# Minibinder mutations against a Phenylobacterium antibiotic biosynthesis monooxygenase

The target was the antibiotic biosynthesis monooxygenase from Phenylobacterium.

Target sequence: MPIMALFRSSRVDRAKYDAIIEQLDLERSPPPGAMTHTCGFDENGICVADVWNTREDFEAFMTDRLAPVFAKLNLDMERPAIIDVYAMSATDAVDRYKPALAVA

Starting binder sequence: MIRREDLREFIFSDDAAVRRAAAKAFAREHLEHGSEFSEDEFRGYLRALVGTAADVERVLAEV

Predicted structure:
């Protein structure tokens, strides 16, 4: 069952997000089960909205890869909301953001 | 003996008292007996359990 993982924090700005991404090295070591990742910033801080293939894949990523990076960078870690996906669809517009498809 | 699967269950518990108790038990086990967890894993799991550097320090001071 796919899940939505929603993360909000007032303590992670663009520079901290970039440092986290650099440490994760996602291109060399893609996390099993990751489907989509979106990240934005508003006046309340970072907002991440992910979809993962299973809850177990997301939880393993969060505990085994993400939390150690937060600890290494001495960042406070907020708890994500994890919600079962009820419905999902996509259009071809997403293809332009895939690493193997720089331009659709 | 706290297992990796148990730590994940505690990390995703909505009950902060459960998470803090698990953090203290895990820290005590790791520091007193040594564990199979690397230092990075130890620090990461504590951060995931209690959230902040300040709360990690409080847990460590109590063990």
């Amino acid at each position: 069952m796919p899940i939505m993982a929603l993360f909000r924090s007032s303590r992670v700005d663009r520079a901290k997000y970039d440092a986290i991404i650099e440490q994760l090295d996602l291109e060399r070591s893609p996390p099993p089960g990751a489907m989509t990742h979106t990240c934005g910033f508003d006046e309340n801080g970072i907002c991440v909205a992910d979809v993962w293939n299973t809850r177990e894949d997301f939880e393993a990523f969060m505990t085994d890869r993400l939390a150690p990076v937060f600890a290494k960078l001495n960042l406070d870690m907020e708890r994500p909301a994890i919600i079962d996906v009820y419905a999902m669809s996509a259009t071809d517009a997403v293809d332009r953001y895939k690493p193997a498809l720089a331009v659709a | 003996m706290i297992r990796r699967e148990d730590l994940r269950e505690f990390i995703f518990s909505d009950d902060a008292a459960v998470r803090r108790a698990a953090a203290k038990a895990f820290a005590r086990e790791h520091l007193e007996h040594g564990s199979e967890f690397s230092e990075d894993e130890f620090r990461g799991y504590l951060r995931a359990l209690v959230g902040t550097a300040a709360d990690v320090e409080r847990v460590l001071a109590e063990v």

All structures and binding effects described here were computed, not measured.

## Round 1: I11L

With I11L, computed binding went down relative to the starting design. In the binder's first helix, I11 had packed against target T63 and hydrogen-bonded through the backbone to target R79. The leucine variant could not be placed reliably on the target. The two side chains are isomers, which suggested that shape mattered here.

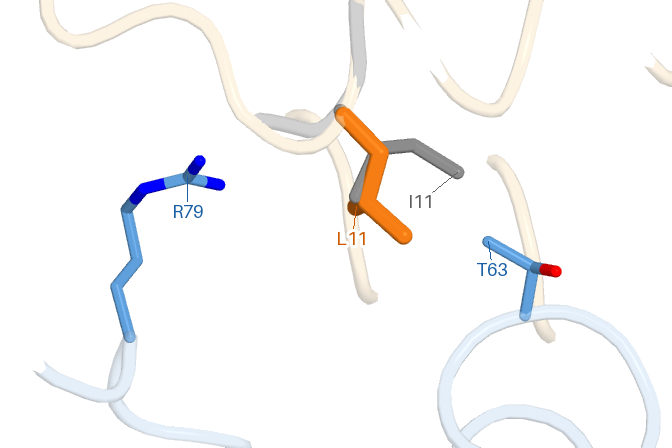
I11L beside target T63 and R79, with the old side chain in gray, the new one in orange and target residues in blue. Each close-up shows one of several predicted models, with close polar atoms joined by dashes; the description keeps to bonds found in a majority of the models.

## Round 2: R19S/A48E

The calculation disfavored R19S/A48E. Binder R19, in helix 2, had lain against target R79 despite their shared positive charge, while A48 in helix 3 only grazed target A67, M77 and R79. Removing a positive charge and adding a negative one might seem to suit an arginine neighbor, but no dependable binding mode emerged, and the two effects could not be separated.

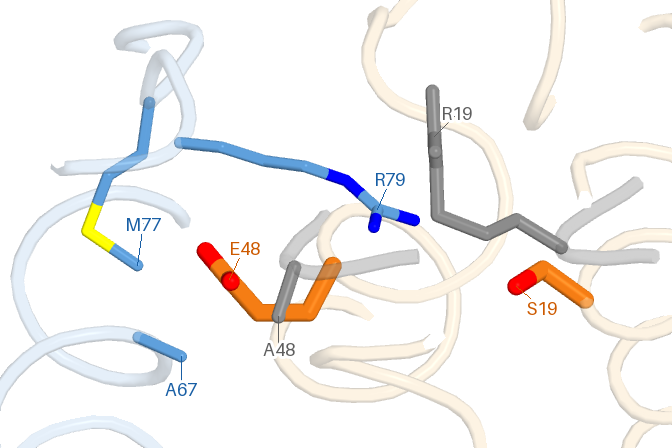
R19S and A48E near target A67, M77 and R79.

## Round 3: R4K/T52A

R4K/T52A scored below the running best, still the starting design. Binder R4 in helix 1 had made marginal contact with target D64, and T52, in the loop before helix 4, had rested on target D76. Lysine keeps the charge, while alanine offers less packing surface. With the variant's position uncertain, neither could be singled out.

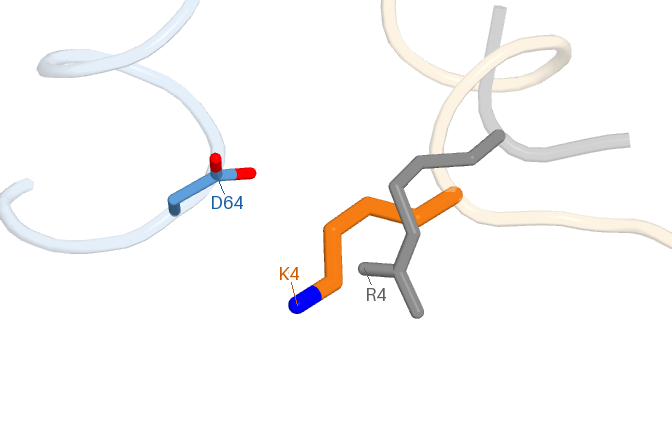
R4K next to target D64.

## Round 4: I11N

Predicted affinity decreased with I11N, and the model settled on no clear arrangement. A polar amide was probably a poor substitute for the hydrocarbon that binder I11 had laid against target T63.

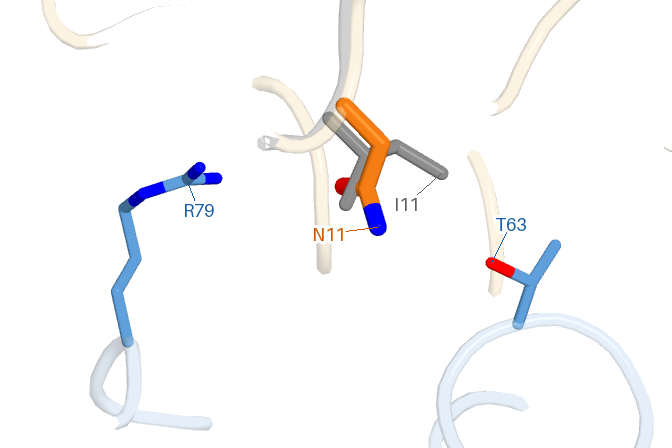
I11N with target T63 and R79.

## Round 5: A53Q

The modelled interface deteriorated with A53Q. Binder A53, at the start of helix 4, had made a backbone hydrogen bond to target D76. Glutamine could in principle keep that bond, yet the docking became uncertain. A flexible polar side chain may have fitted poorly so close to the target's loop.

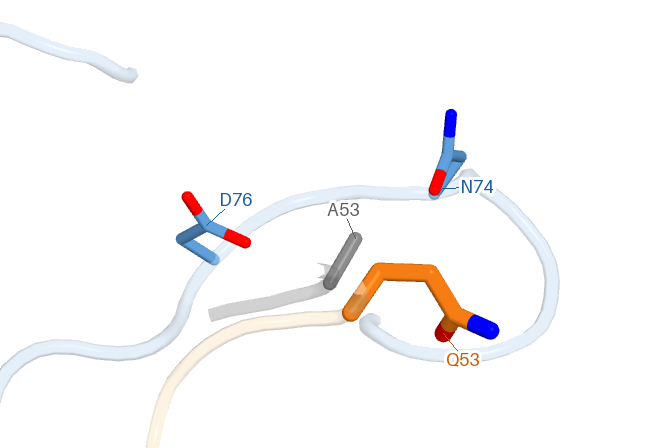
A53Q beside target N74 and D76.

## Round 6: R19S

On its own, R19S also sent computed binding down and left the complex ill-defined. Serine removed the like-charge pairing with target R79, but was presumably too short to replace the binder arginine's packing. Arginines can stack their flat guanidinium groups, so such a pairing need not be a liability.

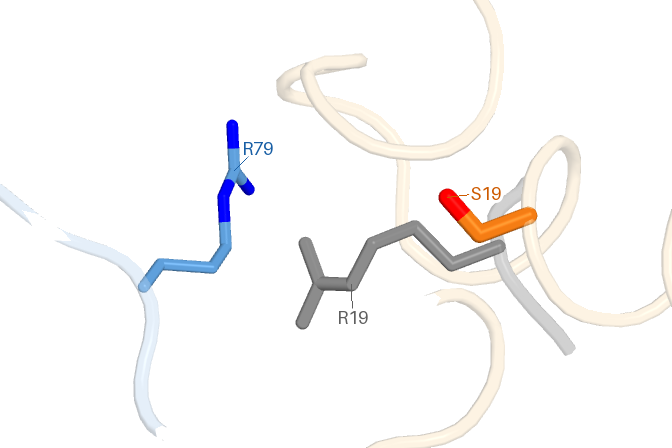
R19S next to target R79.

## Round 7: I11M/F12M

I11M/F12M was disfavored by the calculation. Binder I11 had covered target T63, and its helix neighbor F12 had packed against target E59, M62, T63 and I82. Methionines are hydrophobic but flexible, and may have held this surface less precisely. There was no trustworthy model from which to apportion the loss.

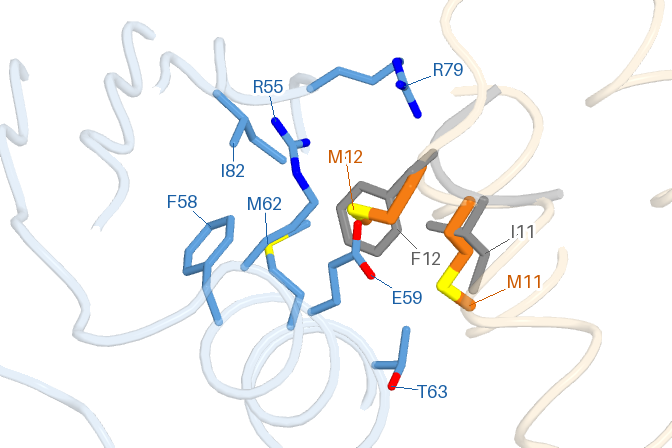
I11M and F12M among target residues including E59, M62, T63, R79 and I82.

## Round 8: I11W

I11W scored below the running best and gave no convincing placement. The large indole may have crowded the spot where binder I11 met target T63, right beside the backbone hydrogen bond to target R79.

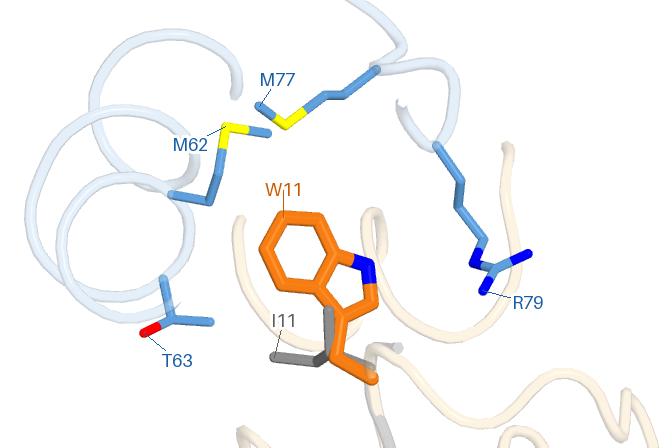
I11W with target M62, T63, M77 and R79.

## Round 9: R8L

R8L decreased predicted affinity. From helix 1, binder R8 had packed on target A60 and T63, hydrogen-bonded to T63 and formed a salt bridge with D64. Leucine can supply packing but neither polar interaction, a plausible reason why the variant's binding mode was unresolved.

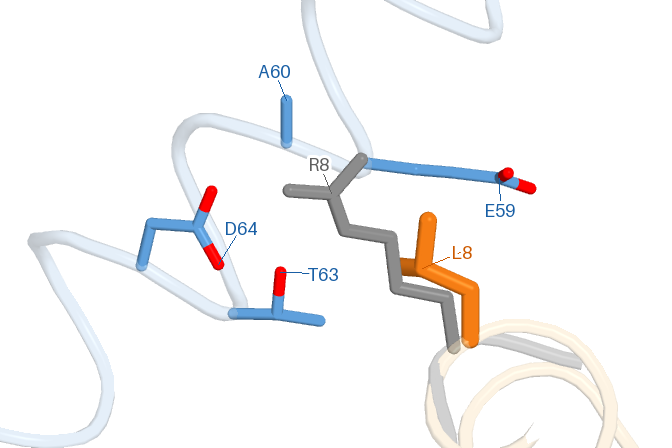
R8L, with the variant laid onto the earlier design's pose, near target E59, A60, T63 and D64.

## Round 10: F12S

Computed binding went down with F12S, so the starting design remained the running best. The variant had no reliable orientation on the target. A small polar serine could hardly cover the patch that the binder's phenyl ring had occupied, including hydrophobic target M62 and I82.

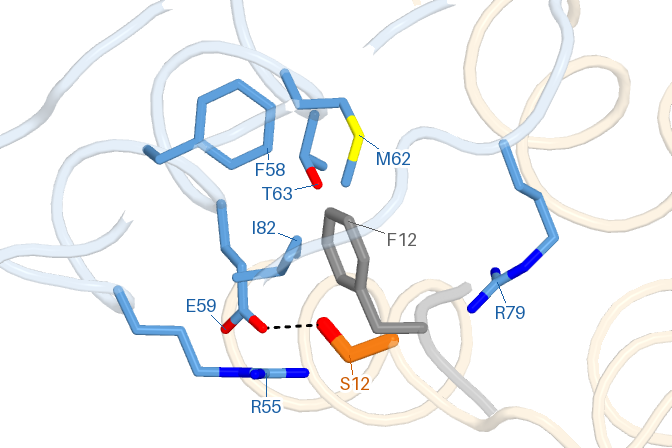
F12S among target residues including E59, M62, T63 and I82.

## Round 11: A53V

The modelled interface improved with A53V, which became the running best. Binder V53 kept the backbone hydrogen bond to target D76 and added packing against target N74. Elsewhere, binder R47 gained a hydrogen bond to the backbone of target F70. A compact nonpolar branch seemed to fit this loop in a way glutamine had not.

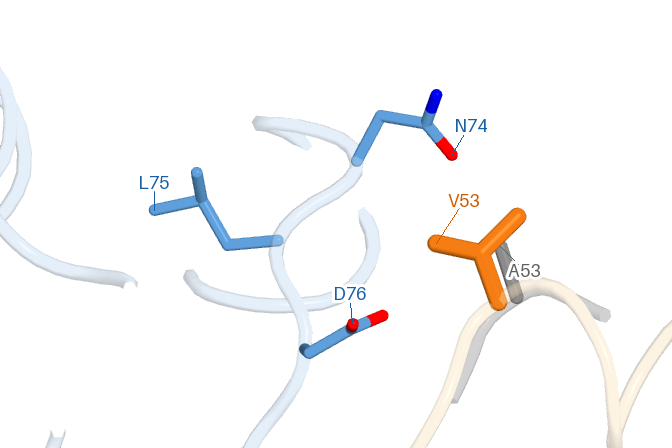
A53V beside target N74, L75 and D76.

## Round 12: I11V

Added to A53V, I11V increased predicted affinity and was carried forward. Valine preserved both the packing on target T63 and the backbone hydrogen bond to target R79, while binder Y45 picked up a hydrogen bond to T63.

Valine shares isoleucine's branch at the beta carbon, which leucine, asparagine, methionine and tryptophan all lack. The site therefore appeared to prefer a compact, beta-branched shape, and the shorter version may have let the helix sit more snugly.

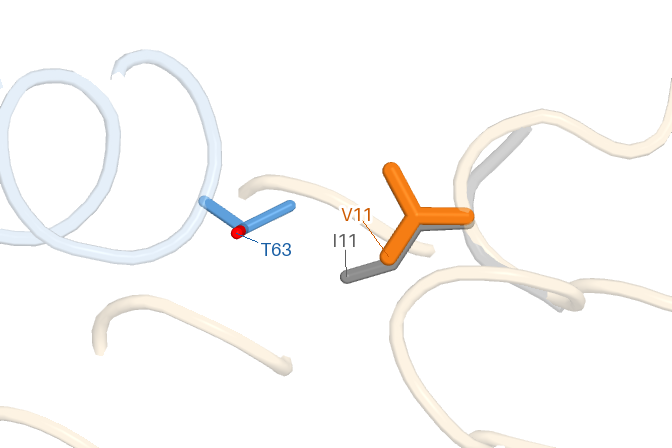
I11V against target T63.

## Round 13: F12H/V53N

F12H/V53N scored far below the running best, and the complex could no longer be modelled with confidence. Both mutations put polar groups where nonpolar binder side chains had packed: F12 on target E59, M62, T63 and I82, and V53 on target N74. Either or both could have caused the drop.

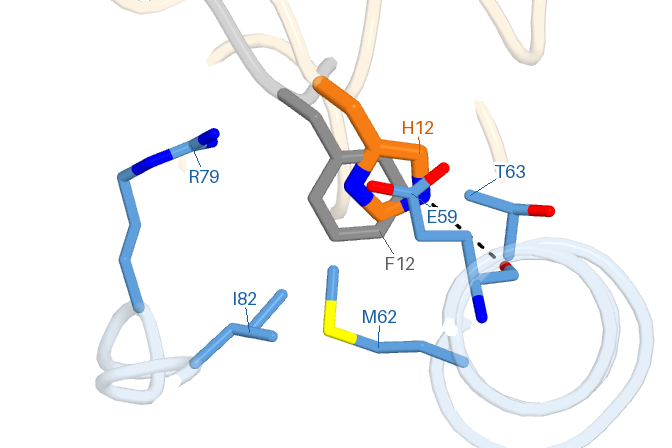
F12H with target E59, M62, T63, R79 and I82.

## Round 14: Y45M

Y45M left computed binding about the same and was not adopted. Binder Y45, in helix 3, had packed on target T63 and hydrogen-bonded to T63 and D64, whereas methionine only brushed T63. Those bonds apparently added little net benefit, perhaps because water could satisfy the same groups.

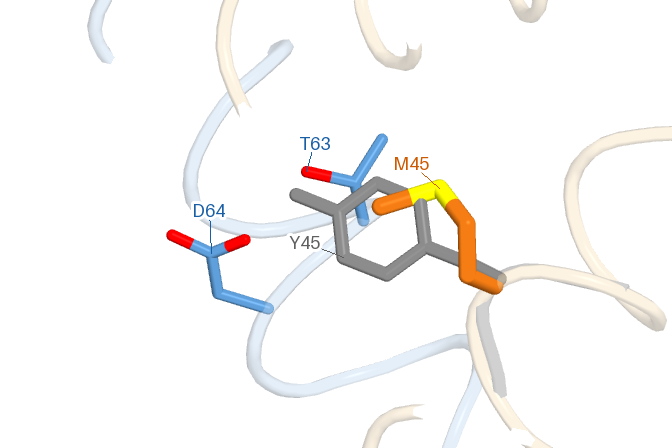
Y45M near target T63 and D64.

## Round 15: A25T/Y45M

A25T/Y45M scored roughly level with the running best, which stayed in place. Binder position 25, in helix 2, had no persistent target contact as either alanine or threonine. M45 again traded the tyrosine's packing and hydrogen bonds for a glancing contact with target T63, at no evident cost.

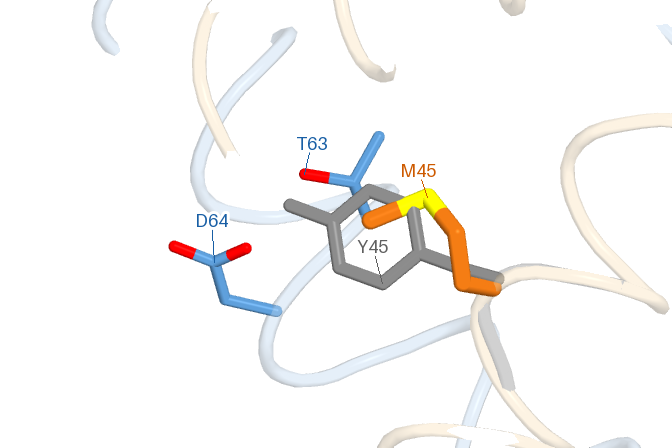
Y45M, from the double mutant, beside target T63 and D64.

## Round 16: R47L/E57R

The calculation favored R47L/E57R, and both mutations joined the running best. In helix 3, binder R47 had hydrogen-bonded to the backbone of target F70 and L75 and packed on A71. Leucine gave up those bonds but packed against F70, A71 and M77, a nonpolar patch well suited to it. In helix 4, binder position 57 went from no lasting contact to lightly touching target N74.

The hydrophobic packing was the likelier source of the gain, but neither mutation was tested alone.

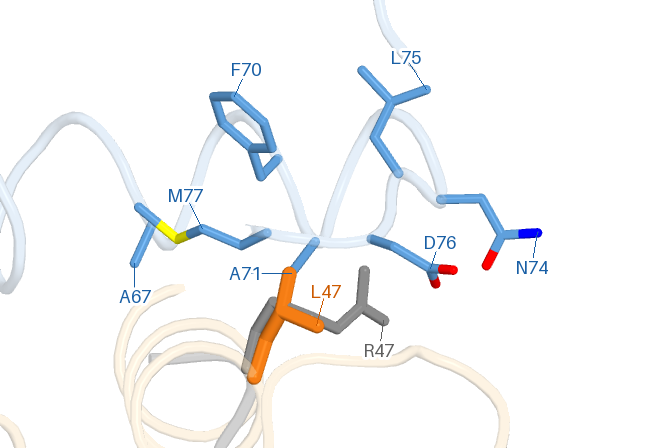
R47L among target residues including F70, A71, L75 and M77.

## Round 17: R19W

Predicted affinity decreased sharply with R19W. Tryptophan still packed on target R79 and removed the like-charge pairing. However, binder S13 lost its backbone hydrogen bond to R79, while binder A48 and L49 gained backbone bonds to it. The bulky ring may have shifted R79 into a less favorable arrangement. As with serine, removing the charge at position 19 brought no net gain.

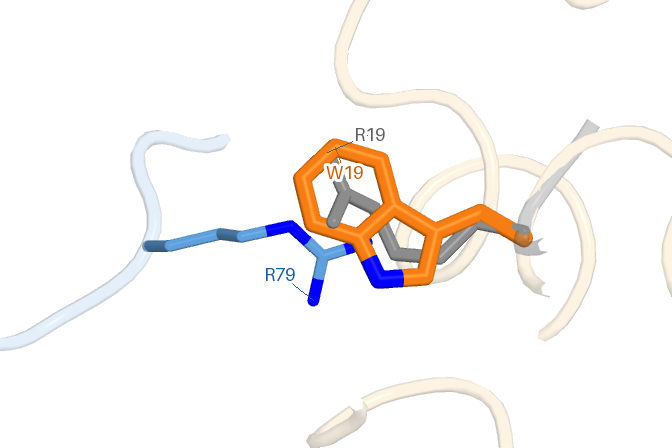
R19W against target R79.

## Round 18: F12Y

The modelled interface deteriorated greatly with F12Y. The binder's tyrosine kept packing on target E59, T63 and I82 and added a hydrogen bond to the E59 backbone, but the contact with M62 disappeared. Binder R8 also lost its packing on E59. Accommodating the hydroxyl may have displaced the ring from a closely fitted hydrophobic site.

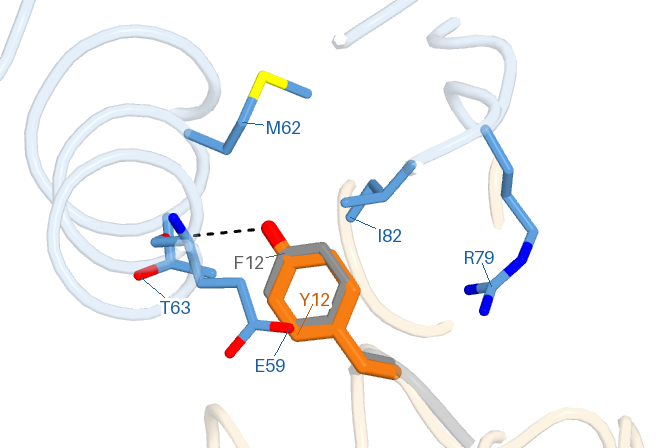
F12Y with target E59, M62, T63, R79 and I82.

## Round 19: I2M/Y45M

Computed binding went up with I2M/Y45M, and the pair was kept. Binder position 2, in the N-terminal loop, made no sustained target contact before or after. M45 lost the tyrosine's hydrogen bonds to target T63 and D64, but this time packed properly on T63.

The contacts did not fully explain the gain. Y45M had been neutral before, so I2M, the R47L/E57R background or some combination may have made the difference.

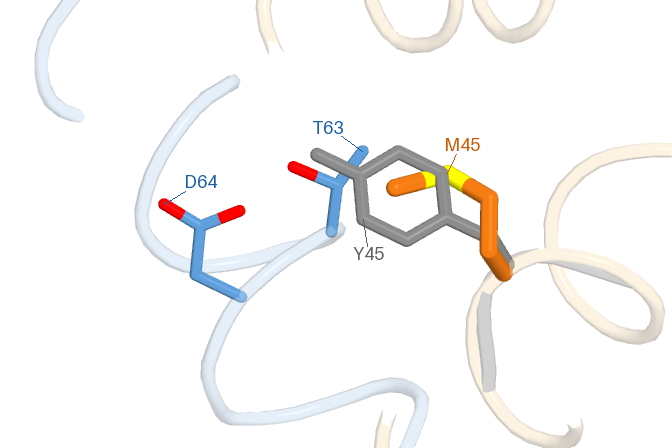
Y45M, from the I2M/Y45M variant, near target T63 and D64.

## The final design

The best design overall came from round 19 and carried I2M/I11V/Y45M/R47L/A53V/E57R. Its computed binding was far above that of the start, and its interface was predicted with confidence. The model also showed salt bridges from binder R4 to target D64 and from binder D14 to target R79.

Final binder sequence: MMRREDLREFVFSDDAAVRRAAAKAFAREHLEHGSEFSEDEFRGMLLALVGTVADVRRVLAEV

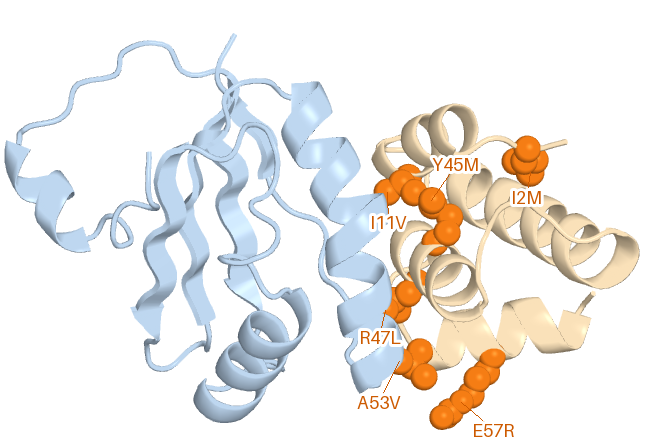
The final complex, with the target in pale blue, the binder in pale orange and side chains that differ from the start as orange spheres.

## What this target wants from a binder

Along the target helix around T63, the predictions favored arginine at binder position 8, reaching T63 and D64, and a small beta-branched side chain at 11, with valine the best tried. At 12 they favored phenylalanine against target M62 and I82, and no variant that replaced it did as well. Position 45 was more tolerant: methionine on T63 served without tyrosine's hydrogen bonds.

Toward the target's loop, the favored designs had nonpolar side chains: leucine at binder position 47 on target F70, A71 and M77, though it arrived together with E57R, and valine at 53 on target N74. They also retained backbone hydrogen bonds from binder positions 11 and 13 to target R79, from G51 to M77 and from 53 to D76.

The predictions argued against bulk or polarity at binder position 11, even an added hydroxyl at 12, and polar amides at 53. They also favored keeping binder R19, despite its like-charge neighbor, target R79. A new hydrogen bond or a removed repulsion did not reliably help, whereas close nonpolar packing that preserved the backbone bonds ran through the favored designs.